Antibody recognition of an aromatic patch on a GRAM domain protein

An exposed patch of aromatic and aliphatic side chains poses a particular chemical problem. Burying it away from water is favourable, but it offers few directional interactions, so a binder must match its shape while accommodating the backbone groups and charges around it. Here the patch belonged to a GRAM domain-containing protein from Eubacteriales, and the binder was an antibody Fv. All structures and binding effects described here were predicted by computation, and none was measured.

Target sequence, possibly one domain of the protein: MKDAFIASLFHEGVLGGAIYLQSDKVLYRTNKSQLERKYRNLEMPYYRIKRVETGWAFCFPTVTLVMKGGPSYKFIIFNRRRFLTRFQTLKHPPY

Starting Fv: VH: EVQLQQSGPELVKPGASVKVSCKASGYTITKYPMYWVKQSHGKSLEWIGYIFAALDITSYNQKFKGKATLTVDKSSSTAFMHLNSLTSEDSAVYYCARNYSKDKPGFAYWGQGTSVTVSS VL: DIVLTQSPASLAVSLGQRATISCKASQSLPDGDGGVFNWYQQKPGQPPKLLIYAASKRASAIPARFSGSGSGTDFTLNIHPVQEEDAATYYCQQMSSIPITFGGGTKLEIK

Backbone model:
């Protein structure tokens, strides 16, 4: 899907899941039942994202969503370039 | 302290298989990828692949697809590399290795190496 | 595949002098600031030992006489002043692109 990405969250380890870029927010979902409910369906509205940082963890590309006034969320996203392109478009629509 | 302890040397005949083990201590084996590296006598290092059990992913160098199979046994904290259909070109020292940390990707921890010798 | 070409293949350096080892990548590393580029030292009968990660950062307990630099396609390991225990083979490595690749090695001899 155009706006769905395989993504793994850094939260007490590395947790496999997916990111969905929606019109108003970034949504991370995982089926790992050992996590708190918040992290199984993590919502990050664009207006609350201060900036995006890139990096590497192990040998994998990462994206960190730096939040306004809260914890930052770091993800492994293998298709990082496509993710950043779509994220920029959805956060800053041309109109 | 992180340690990687590999199984002992193997002397095998062509066409046989070998399973090299790498026992991890000082950390939870599933939380880091385990990398495997081949070094033929007097030659450079070749990356074989990695296995990252927390994400249920395995990645292989195309050169070693079909030759090597990587697994992890969480209960024994041991990674394994299975080599099949051995030839003299598979004779080498094989290493398991781990990253320094998630944010420092270089291979800071290495097993002592397992010598595999394939002879007729 | 990103091919790493080391030069020279071997060098002999007098005690106390500078050893300079070059590693050139066949293409610029992805996200191009040297973030997943490493240097290793290997002595006979031993596994490789991590010296430098992220192109320029020393691993734990590595003496300051080892320094790394470079970005893009051109990377350098410097050893100054060279000491007797530095006789070894040195390998560069990139981990930014699959397959992970190593250089062919540079053998350093003292005297």
């Amino acid at each position: 899907m155009k706006d769905a990405f395989i993504a793994s969250l850094f939260h007490e380890g590395v947790l496999g899941g997916a990111i969905y870029l929606q019109s108003d927010k970034v949504l991370y979902r995982t089926n790992k039942s050992q996590l708190e409910r918040k992290y199984r369906n993590l919502e990050m509205p664009y207006y609350r994202i201060k900036r995006v940082e890139t990096g590497w963890a192990f040998c994998f590309p990462t994206v960190t969503l730096v939040m306004k006034g809260g914890p930052s969320y770091k993800f492994i996203i293998f298709n990082r370039r496509r993710f950043l392109t779509r994220f920029q478009t959805l956060k800053h629509p041309p109109y | 302290e992180v340690q990687l302890q590999q199984s002992g040397p193997e002397l095998v005949k062509p066409g046989a298989s070998v399973k090299v083990s790498c026992k991890a201590s000082g950390y939870t084996i599933t939380k880091y990828p385990m990398y495997w590296v081949k070094q033929s006598h007097g030659k450079s290092l070749e990356w074989i692949g990695y296995i990252f059990a927390a994400l249920d992913i395995t990645s292989y160098n195309q050169k070693f697809k079909g030759k090597a199979t990587l697994t992890v046994d969480k209960s024994s904290s041991t990674a394994f590399m299975h080599l099949n259909s051995l030839t003299s070109e598979d004779s080498a020292v094989y290493y398991c290795a781990r990253n320094y940390s998630k944010d420092k990707p270089g291979f800071a921890y290495w097993g002592q190496g397992t010598s595999v010798t394939v002879s007729s | 595949d990103i091919v790493l070409t080391q030069s020279p293949a071997s060098l002999a350096v007098s005690l106390g002098q500078r050893a300079t080892i070059s590693c050139k990548a066949s293409q610029s590393l992805p996200d191009g600031d040297g973030g997943v580029f490493n240097w290793y030292q290997q002595k006979p009968g031993q596994p490789p030992k991590l010296l430098i990660y992220a192109a320029s950062k020393r691993a734990s307990a590595i003496p300051a006489r080892f320094s790394g630099s470079g970005s893009g396609t051109d990377f350098t390991l410097n050893i100054h002043p060279v000491q007797e225990e530095d006789a070894a083979t040195y390998y560069c490595q990139q981990m930014s692109s699959i397959p992970i690749t190593f250089g062919g090695g540079t053998k350093l001899e003292i005297k």

Numbering runs sequentially along each chain and follows no antibody scheme. Binder residues carry the prefix VH or VL, and unprefixed residues belong to the target. Each round was built on, and compared with, the best design so far, called the parent sequence.

Round 1 combined VH K31M, Y32E and P33W in CDR-H1, and predicted affinity fell sharply. In the parent sequence, VH Lys31 grazed Phe58, VH Tyr32 lay against it, and VH Pro33 met both Phe58 and Phe60. The variant could not be placed reliably on the target. A carboxylate beside a phenyl ring or crowding by the indole could have been responsible, but the effects were not separated.

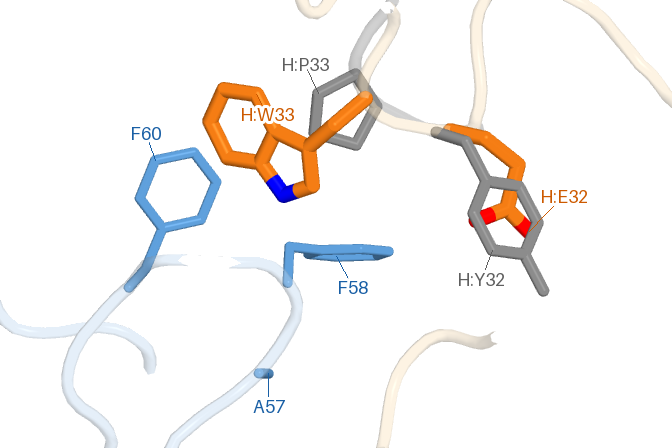
VH P33W and Y32E overlaid on the parent pose near Ala57, Phe58 and Phe60, with old side chains gray, new ones orange and target residues blue. In every panel, a dashed line is a polar contact in that particular model; the discussion ignores those that don't recur across predictions.

In round 2, VH F52Y was predicted to bind far worse. VH Phe52, in CDR-H2, had rested against Phe58 and Phe60, and no dependable binding mode emerged with tyrosine. Since only a hydroxyl was added, this nonpolar contact probably lacked either the room or a hydrogen-bonding partner for it.

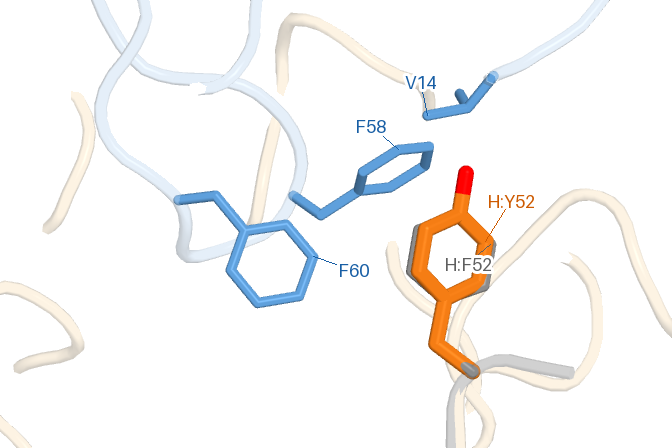
VH F52Y overlaid on the parent pose near Val14, Phe58 and Phe60.

Round 3 introduced VH Y35N with VL D31I and S96F, and ranked far lower. VH Tyr35 had contacted Cys59, while VL Asp31 and VL Ser96 lay against Trp56, the aspartate also forming a salt bridge with Arg80. Isoleucine cannot keep that ion pair, and asparagine offers less surface than tyrosine, but the new complex was too uncertain to identify a cause.

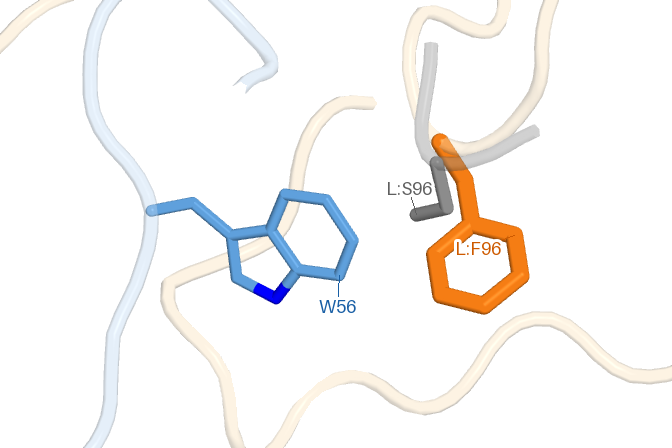
VL S96F beside Trp56.

VH Y50S, in round 4, was expected to reduce affinity greatly. The ring of VH Tyr50 in CDR-H2 had covered Cys59 and Phe60, and the variant had no well-defined orientation on the target. Serine was probably too small to replace that packing surface.

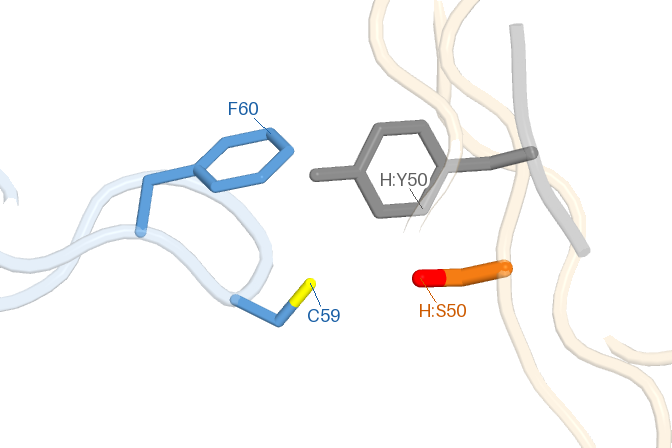
VH Y50S beside Cys59 and Phe60.

With VH A54F, I57V and K102R in round 5, predicted affinity decreased steeply. VH Ala54 had only brushed Val14, as VH Ile57 had Phe60 and Phe78. VH Lys102 in CDR-H3 had lain along Phe10 and Phe58, sharing a main-chain hydrogen bond with the latter. No trustworthy structure resulted, and the old contacts did not single out any mutation.

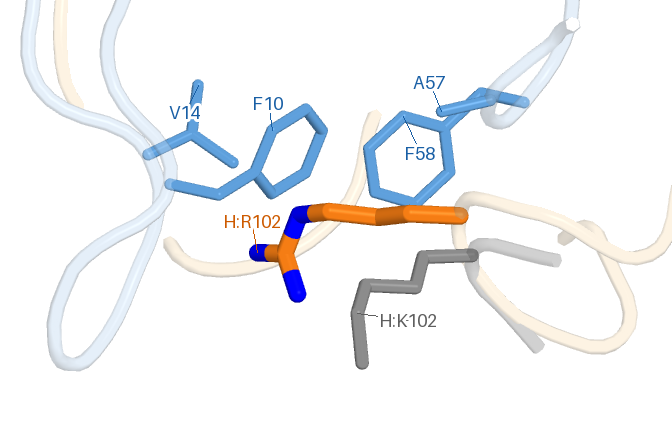
VH K102R overlaid on the parent pose near Phe10, Val14, Ala57 and Phe58.

Round 6, comprising VH Y32L, Y35D and L55Y, ranked much lower. The two tyrosines had contacted Phe58 and Cys59 respectively, and VH Leu55 had sat on the strand residues Ser8 and Val14. The variant's placement was unresolved. Losing both rings while bringing a charge near Cys59 plausibly contributed, as might the bulkier VH Tyr55.

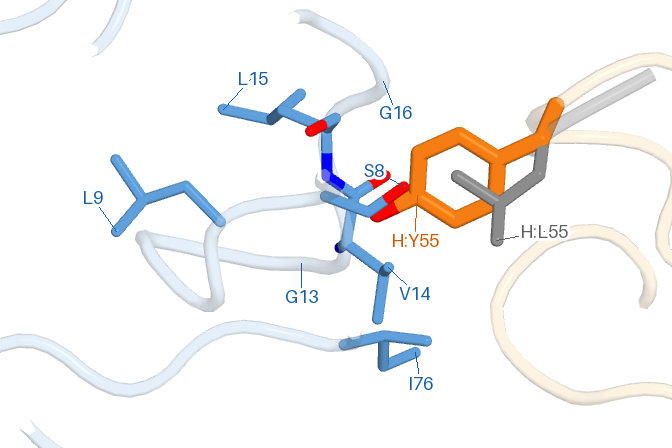
VH L55Y overlaid on the parent pose near Ser8, Val14 and neighbouring target residues.

Round 7 tested VH N99W in CDR-H3, and the predicted loss of affinity was large. VH Asn99 had fitted against Phe58, whereas tryptophan yielded no credible complex. Although an indole can pair well with a phenyl ring, this space may have been too tight for one.

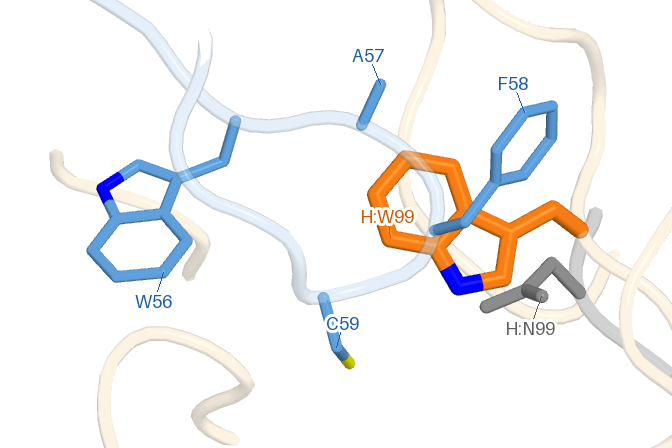
VH N99W beside Trp56, Ala57, Phe58 and Cys59.

In round 8, VL M95P was made in CDR-L3, and predicted affinity rose. Proline kept the methionine's contact with Cys59. Elsewhere, VH Ile57 settled against Phe78 and VL Pro30 against Trp56, while VH Tyr50 lost Cys59 and VH Pro105 lost Phe58. This redistribution suggested that the Fv had reseated, although the contacts did not establish why that helped. The variant became the parent sequence.

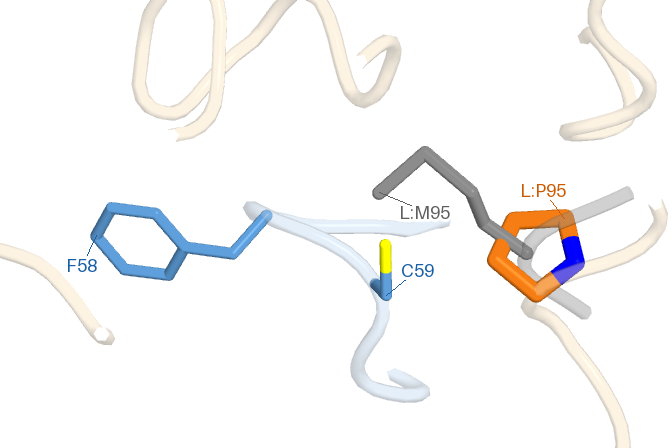
VL M95P beside Phe58 and Cys59.

Round 9 paired VH P33K with VL S96A and was predicted to bind much worse. VH Pro33 had touched Phe58 and Phe60, and VL Ser96 had touched Trp56. The new contacts could not be assigned with confidence. A charged lysine against those phenyl rings seemed the likelier liability, though the alanine could not be excluded.

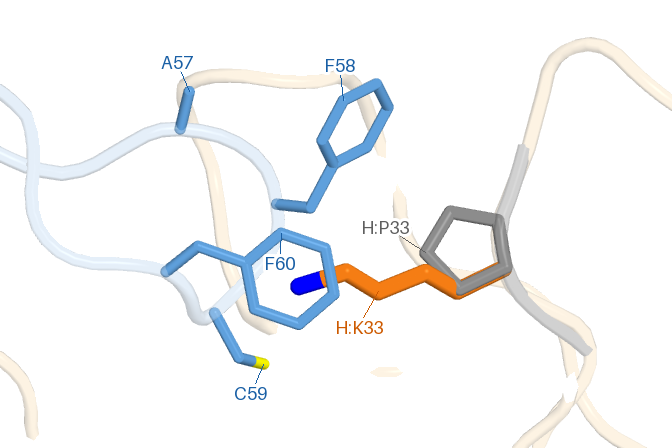
VH P33K overlaid on the parent pose near Ala57, Phe58, Cys59 and Phe60.

Round 10 brought together VH K102Y, VL V36P and VL I100F, and the design ranked higher. VH Tyr102 preserved the packing and main-chain hydrogen bond with Phe58, though not the Phe10 contact in this model. VL Pro36 took over the valine's place against Trp56, and VL Phe100 reached Cys59, where isoleucine had made no persistent target contact. The salt bridge from VH Asp103 to Lys74 disappeared. Added nonpolar burial may have outweighed that loss, but the gain belonged to the set, and all three mutations were carried forward.

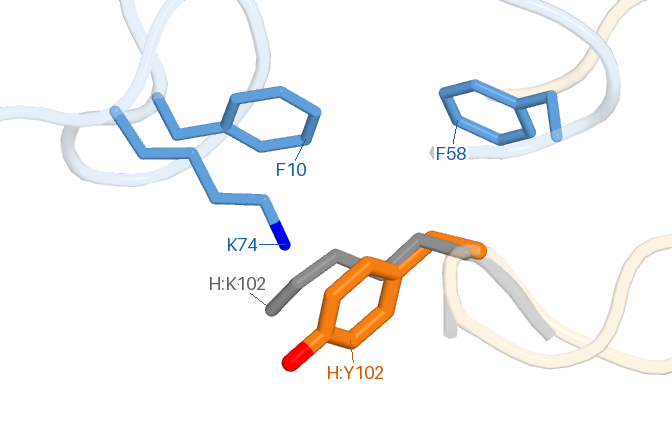
VH K102Y beside Phe10, Phe58 and Lys74.

After VH Y50R in round 11, predicted affinity fell markedly. Arginine still lay against Phe60, as tyrosine had, and added a hydrogen bond to the Cys59 backbone. VH Tyr35 also bonded to the Phe58 backbone, while VH Pro33 lost Phe60. The new hydrogen bonds apparently did not repay the lost packing and the cost of stripping water from a guanidinium group.

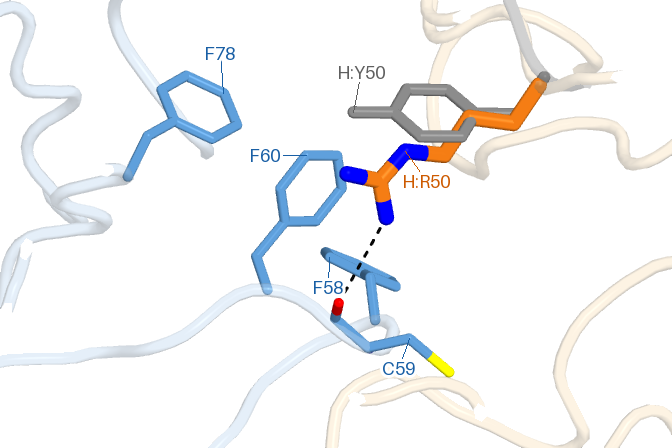
VH Y50R beside Phe58, Cys59, Phe60 and Phe78.

VH P33I and VL D33L, in round 12, were expected to reduce affinity severely. VL Asp33 had no stable target contact in the parent sequence, whereas VH Pro33 met Phe58 and Phe60. No reliable arrangement was found for the variant. The proline's compact ring may have mattered more than hydrophobicity alone, although the paired mutation left this uncertain.

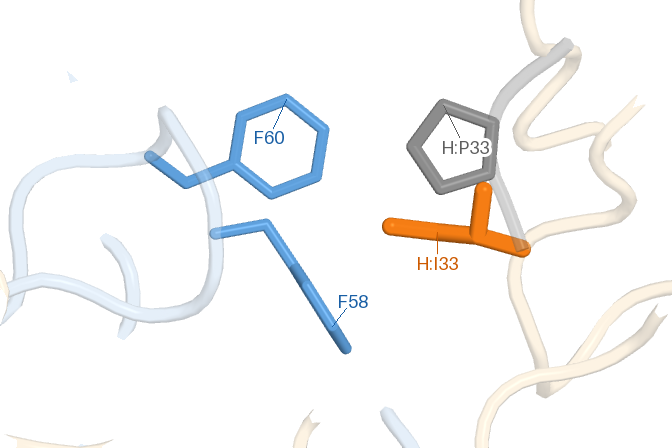
VH P33I beside Phe58 and Phe60.

Round 13 combined VH Y50W with VL P95Y, and predicted affinity increased. VH Trp50 extended the tyrosine's contact with Phe60 to include Phe78, and VL Tyr95 added Trp56 to the proline's contact with Cys59. Around them, VH Tyr35 gained a hydrogen bond to the Cys59 backbone, VH Phe107 closed onto Cys59, and VH Pro105 regained Phe58, although VL Ser96 left Trp56. The larger rings probably enclosed the patch more fully. Their separate contributions were unknown, and both entered the parent sequence.

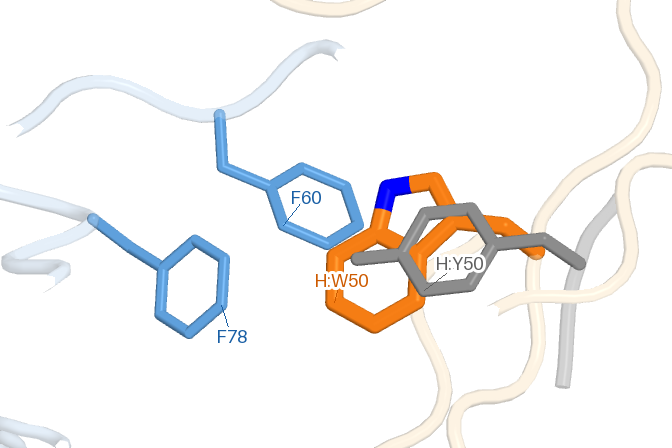
VH Y50W beside Phe60 and Phe78.

In round 14, the reversion VH W50Y, together with VH P105I and VL G34T, ranked far lower. VH Tyr50 held Phe60 but no longer reached Phe78. VH Ile105 met Trp56, Ala57 and Cys59 in place of the proline's Phe58, and VL Thr34 lost the glycine's marginal contact with Trp56. VH Tyr35 and VH Phe107 both withdrew from Cys59, the tyrosine's hydrogen bond moving to the Phe58 backbone. Isoleucine may have displaced these neighbours, but the reversion could also have undone their packing.

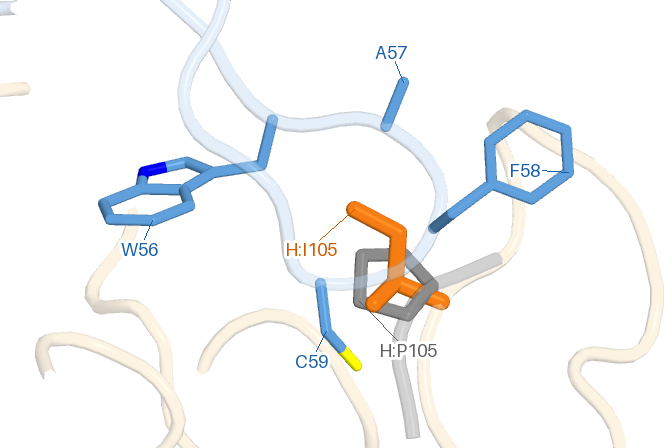
VH P105I beside Trp56, Ala57, Phe58 and Cys59.

Round 15 made VH L55R, which was predicted to bind far worse. Leucine had covered Ser8 and Val14, whereas arginine hydrogen-bonded to Ser8 and lay against Gly16. A polar bond from a long, charged side chain was apparently a poor exchange for nonpolar contact with Val14.

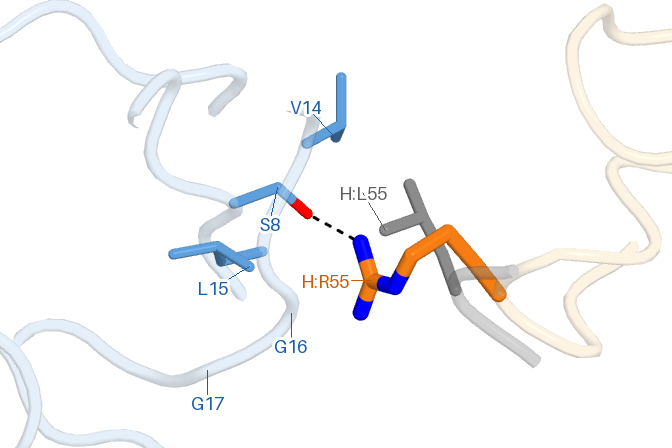
VH L55R beside Ser8, Val14, Leu15, Gly16 and Gly17.

VH Y35E, in round 16, produced a large decrease in predicted affinity. Tyrosine had both packed against Cys59 and bonded to its backbone, while glutamate merely skimmed Phe58. VH Pro105 also shifted from Phe58 to Cys59. The shorter, charged side chain replaced neither function of the phenol and was probably costly to desolvate.

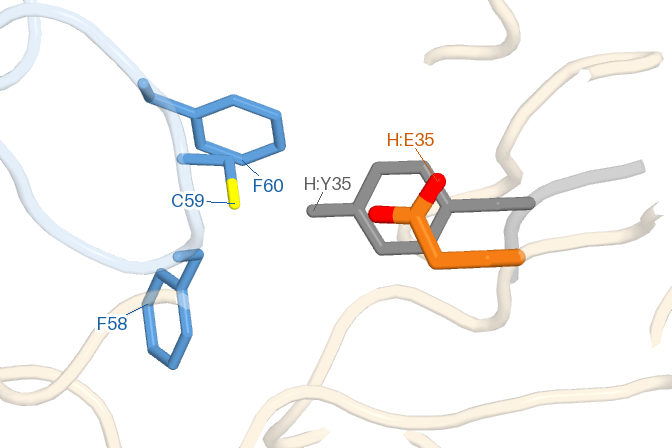
VH Y35E beside Phe58, Cys59 and Phe60.

Round 17 examined VH P33W alone, and it ranked much lower. Where proline had nestled against Phe58 and Phe60, tryptophan left no convincing bound structure. This mutation was therefore sufficient for a large predicted loss, consistent with a need for proline's small size or backbone constraint.

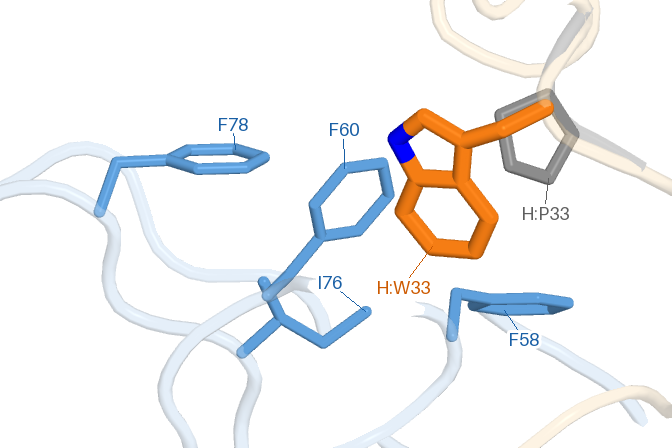
VH P33W overlaid on the parent pose near Phe58, Phe60, Ile76 and Phe78.

In round 18, VL D33T left predicted affinity essentially unchanged. VL Asp33 in CDR-L1 had by then come to rest against Gly55, whereas threonine only grazed Thr54. This peripheral contact seemed to contribute little, and the parent sequence was retained.

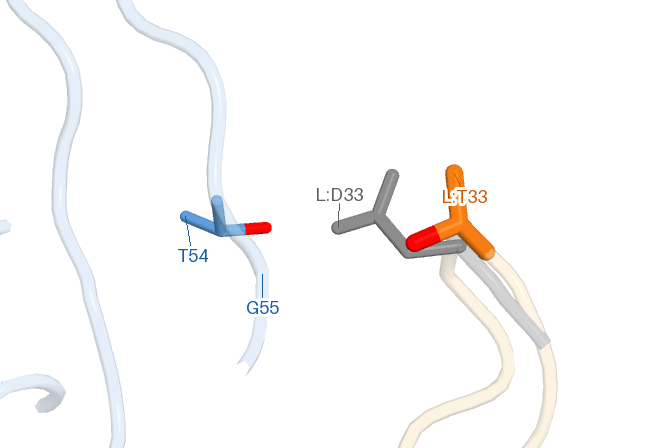
VL D33T beside Thr54 and Gly55.

The best design overall came from round 13 and carried VH Y50W and K102Y with VL V36P, M95Y and I100F. It ranked far higher than the starting Fv, and its interface was modelled with moderate confidence.

Final Fv: VH: EVQLQQSGPELVKPGASVKVSCKASGYTITKYPMYWVKQSHGKSLEWIGWIFAALDITSYNQKFKGKATLTVDKSSSTAFMHLNSLTSEDSAVYYCARNYSYDKPGFAYWGQGTSVTVSS VL: DIVLTQSPASLAVSLGQRATISCKASQSLPDGDGGPFNWYQQKPGQPPKLLIYAASKRASAIPARFSGSGSGTDFTLNIHPVQEEDAATYYCQQYSSIPFTFGGGTKLEIK

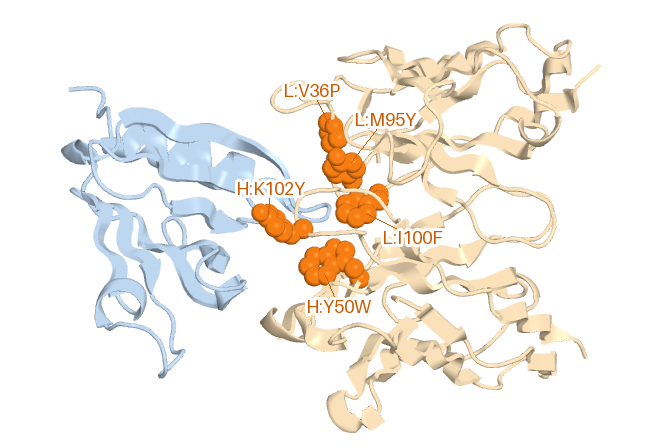
The whole final complex, with the target pale blue, the binder pale orange and side chains that differ from the start as orange spheres.

Taken together, the predictions favoured a close, largely uncharged enclosure of the target segment from Trp56 to Phe60. Phe58 was surrounded by the aromatic VH Tyr32, VH Phe52 and VH Tyr102 and the compact VH Pro33, VH Asn99 and VH Pro105. In the final model, VH Tyr102 also touched Phe10 and kept its main-chain bond to Phe58. Cys59 was enclosed by the rings of VH Tyr35, VH Phe107, VL Tyr95 and VL Phe100, with VH Tyr35 also bonding to its backbone. The large ring of VH Trp50 spanned Phe60 and Phe78, VL Pro36 and VL Tyr95 covered Trp56, and the aliphatic VH Leu55 suited Ser8 and Val14. The retained mutations were supported as groups, not individually.

The predictions disfavoured charge at VH positions 35, 50 and 55, even where it brought new hydrogen bonds. They also disfavoured a small residue at VH 50, a hydroxyl on VH Phe52, tryptophan at VH 99 and every variant that replaced VH Pro33. The salt bridge to Lys74 and the contact with Gly55 appeared dispensable. The favoured approach was to add aromatic surface where there was room, while preserving the tight fit around Phe58 and Phe60.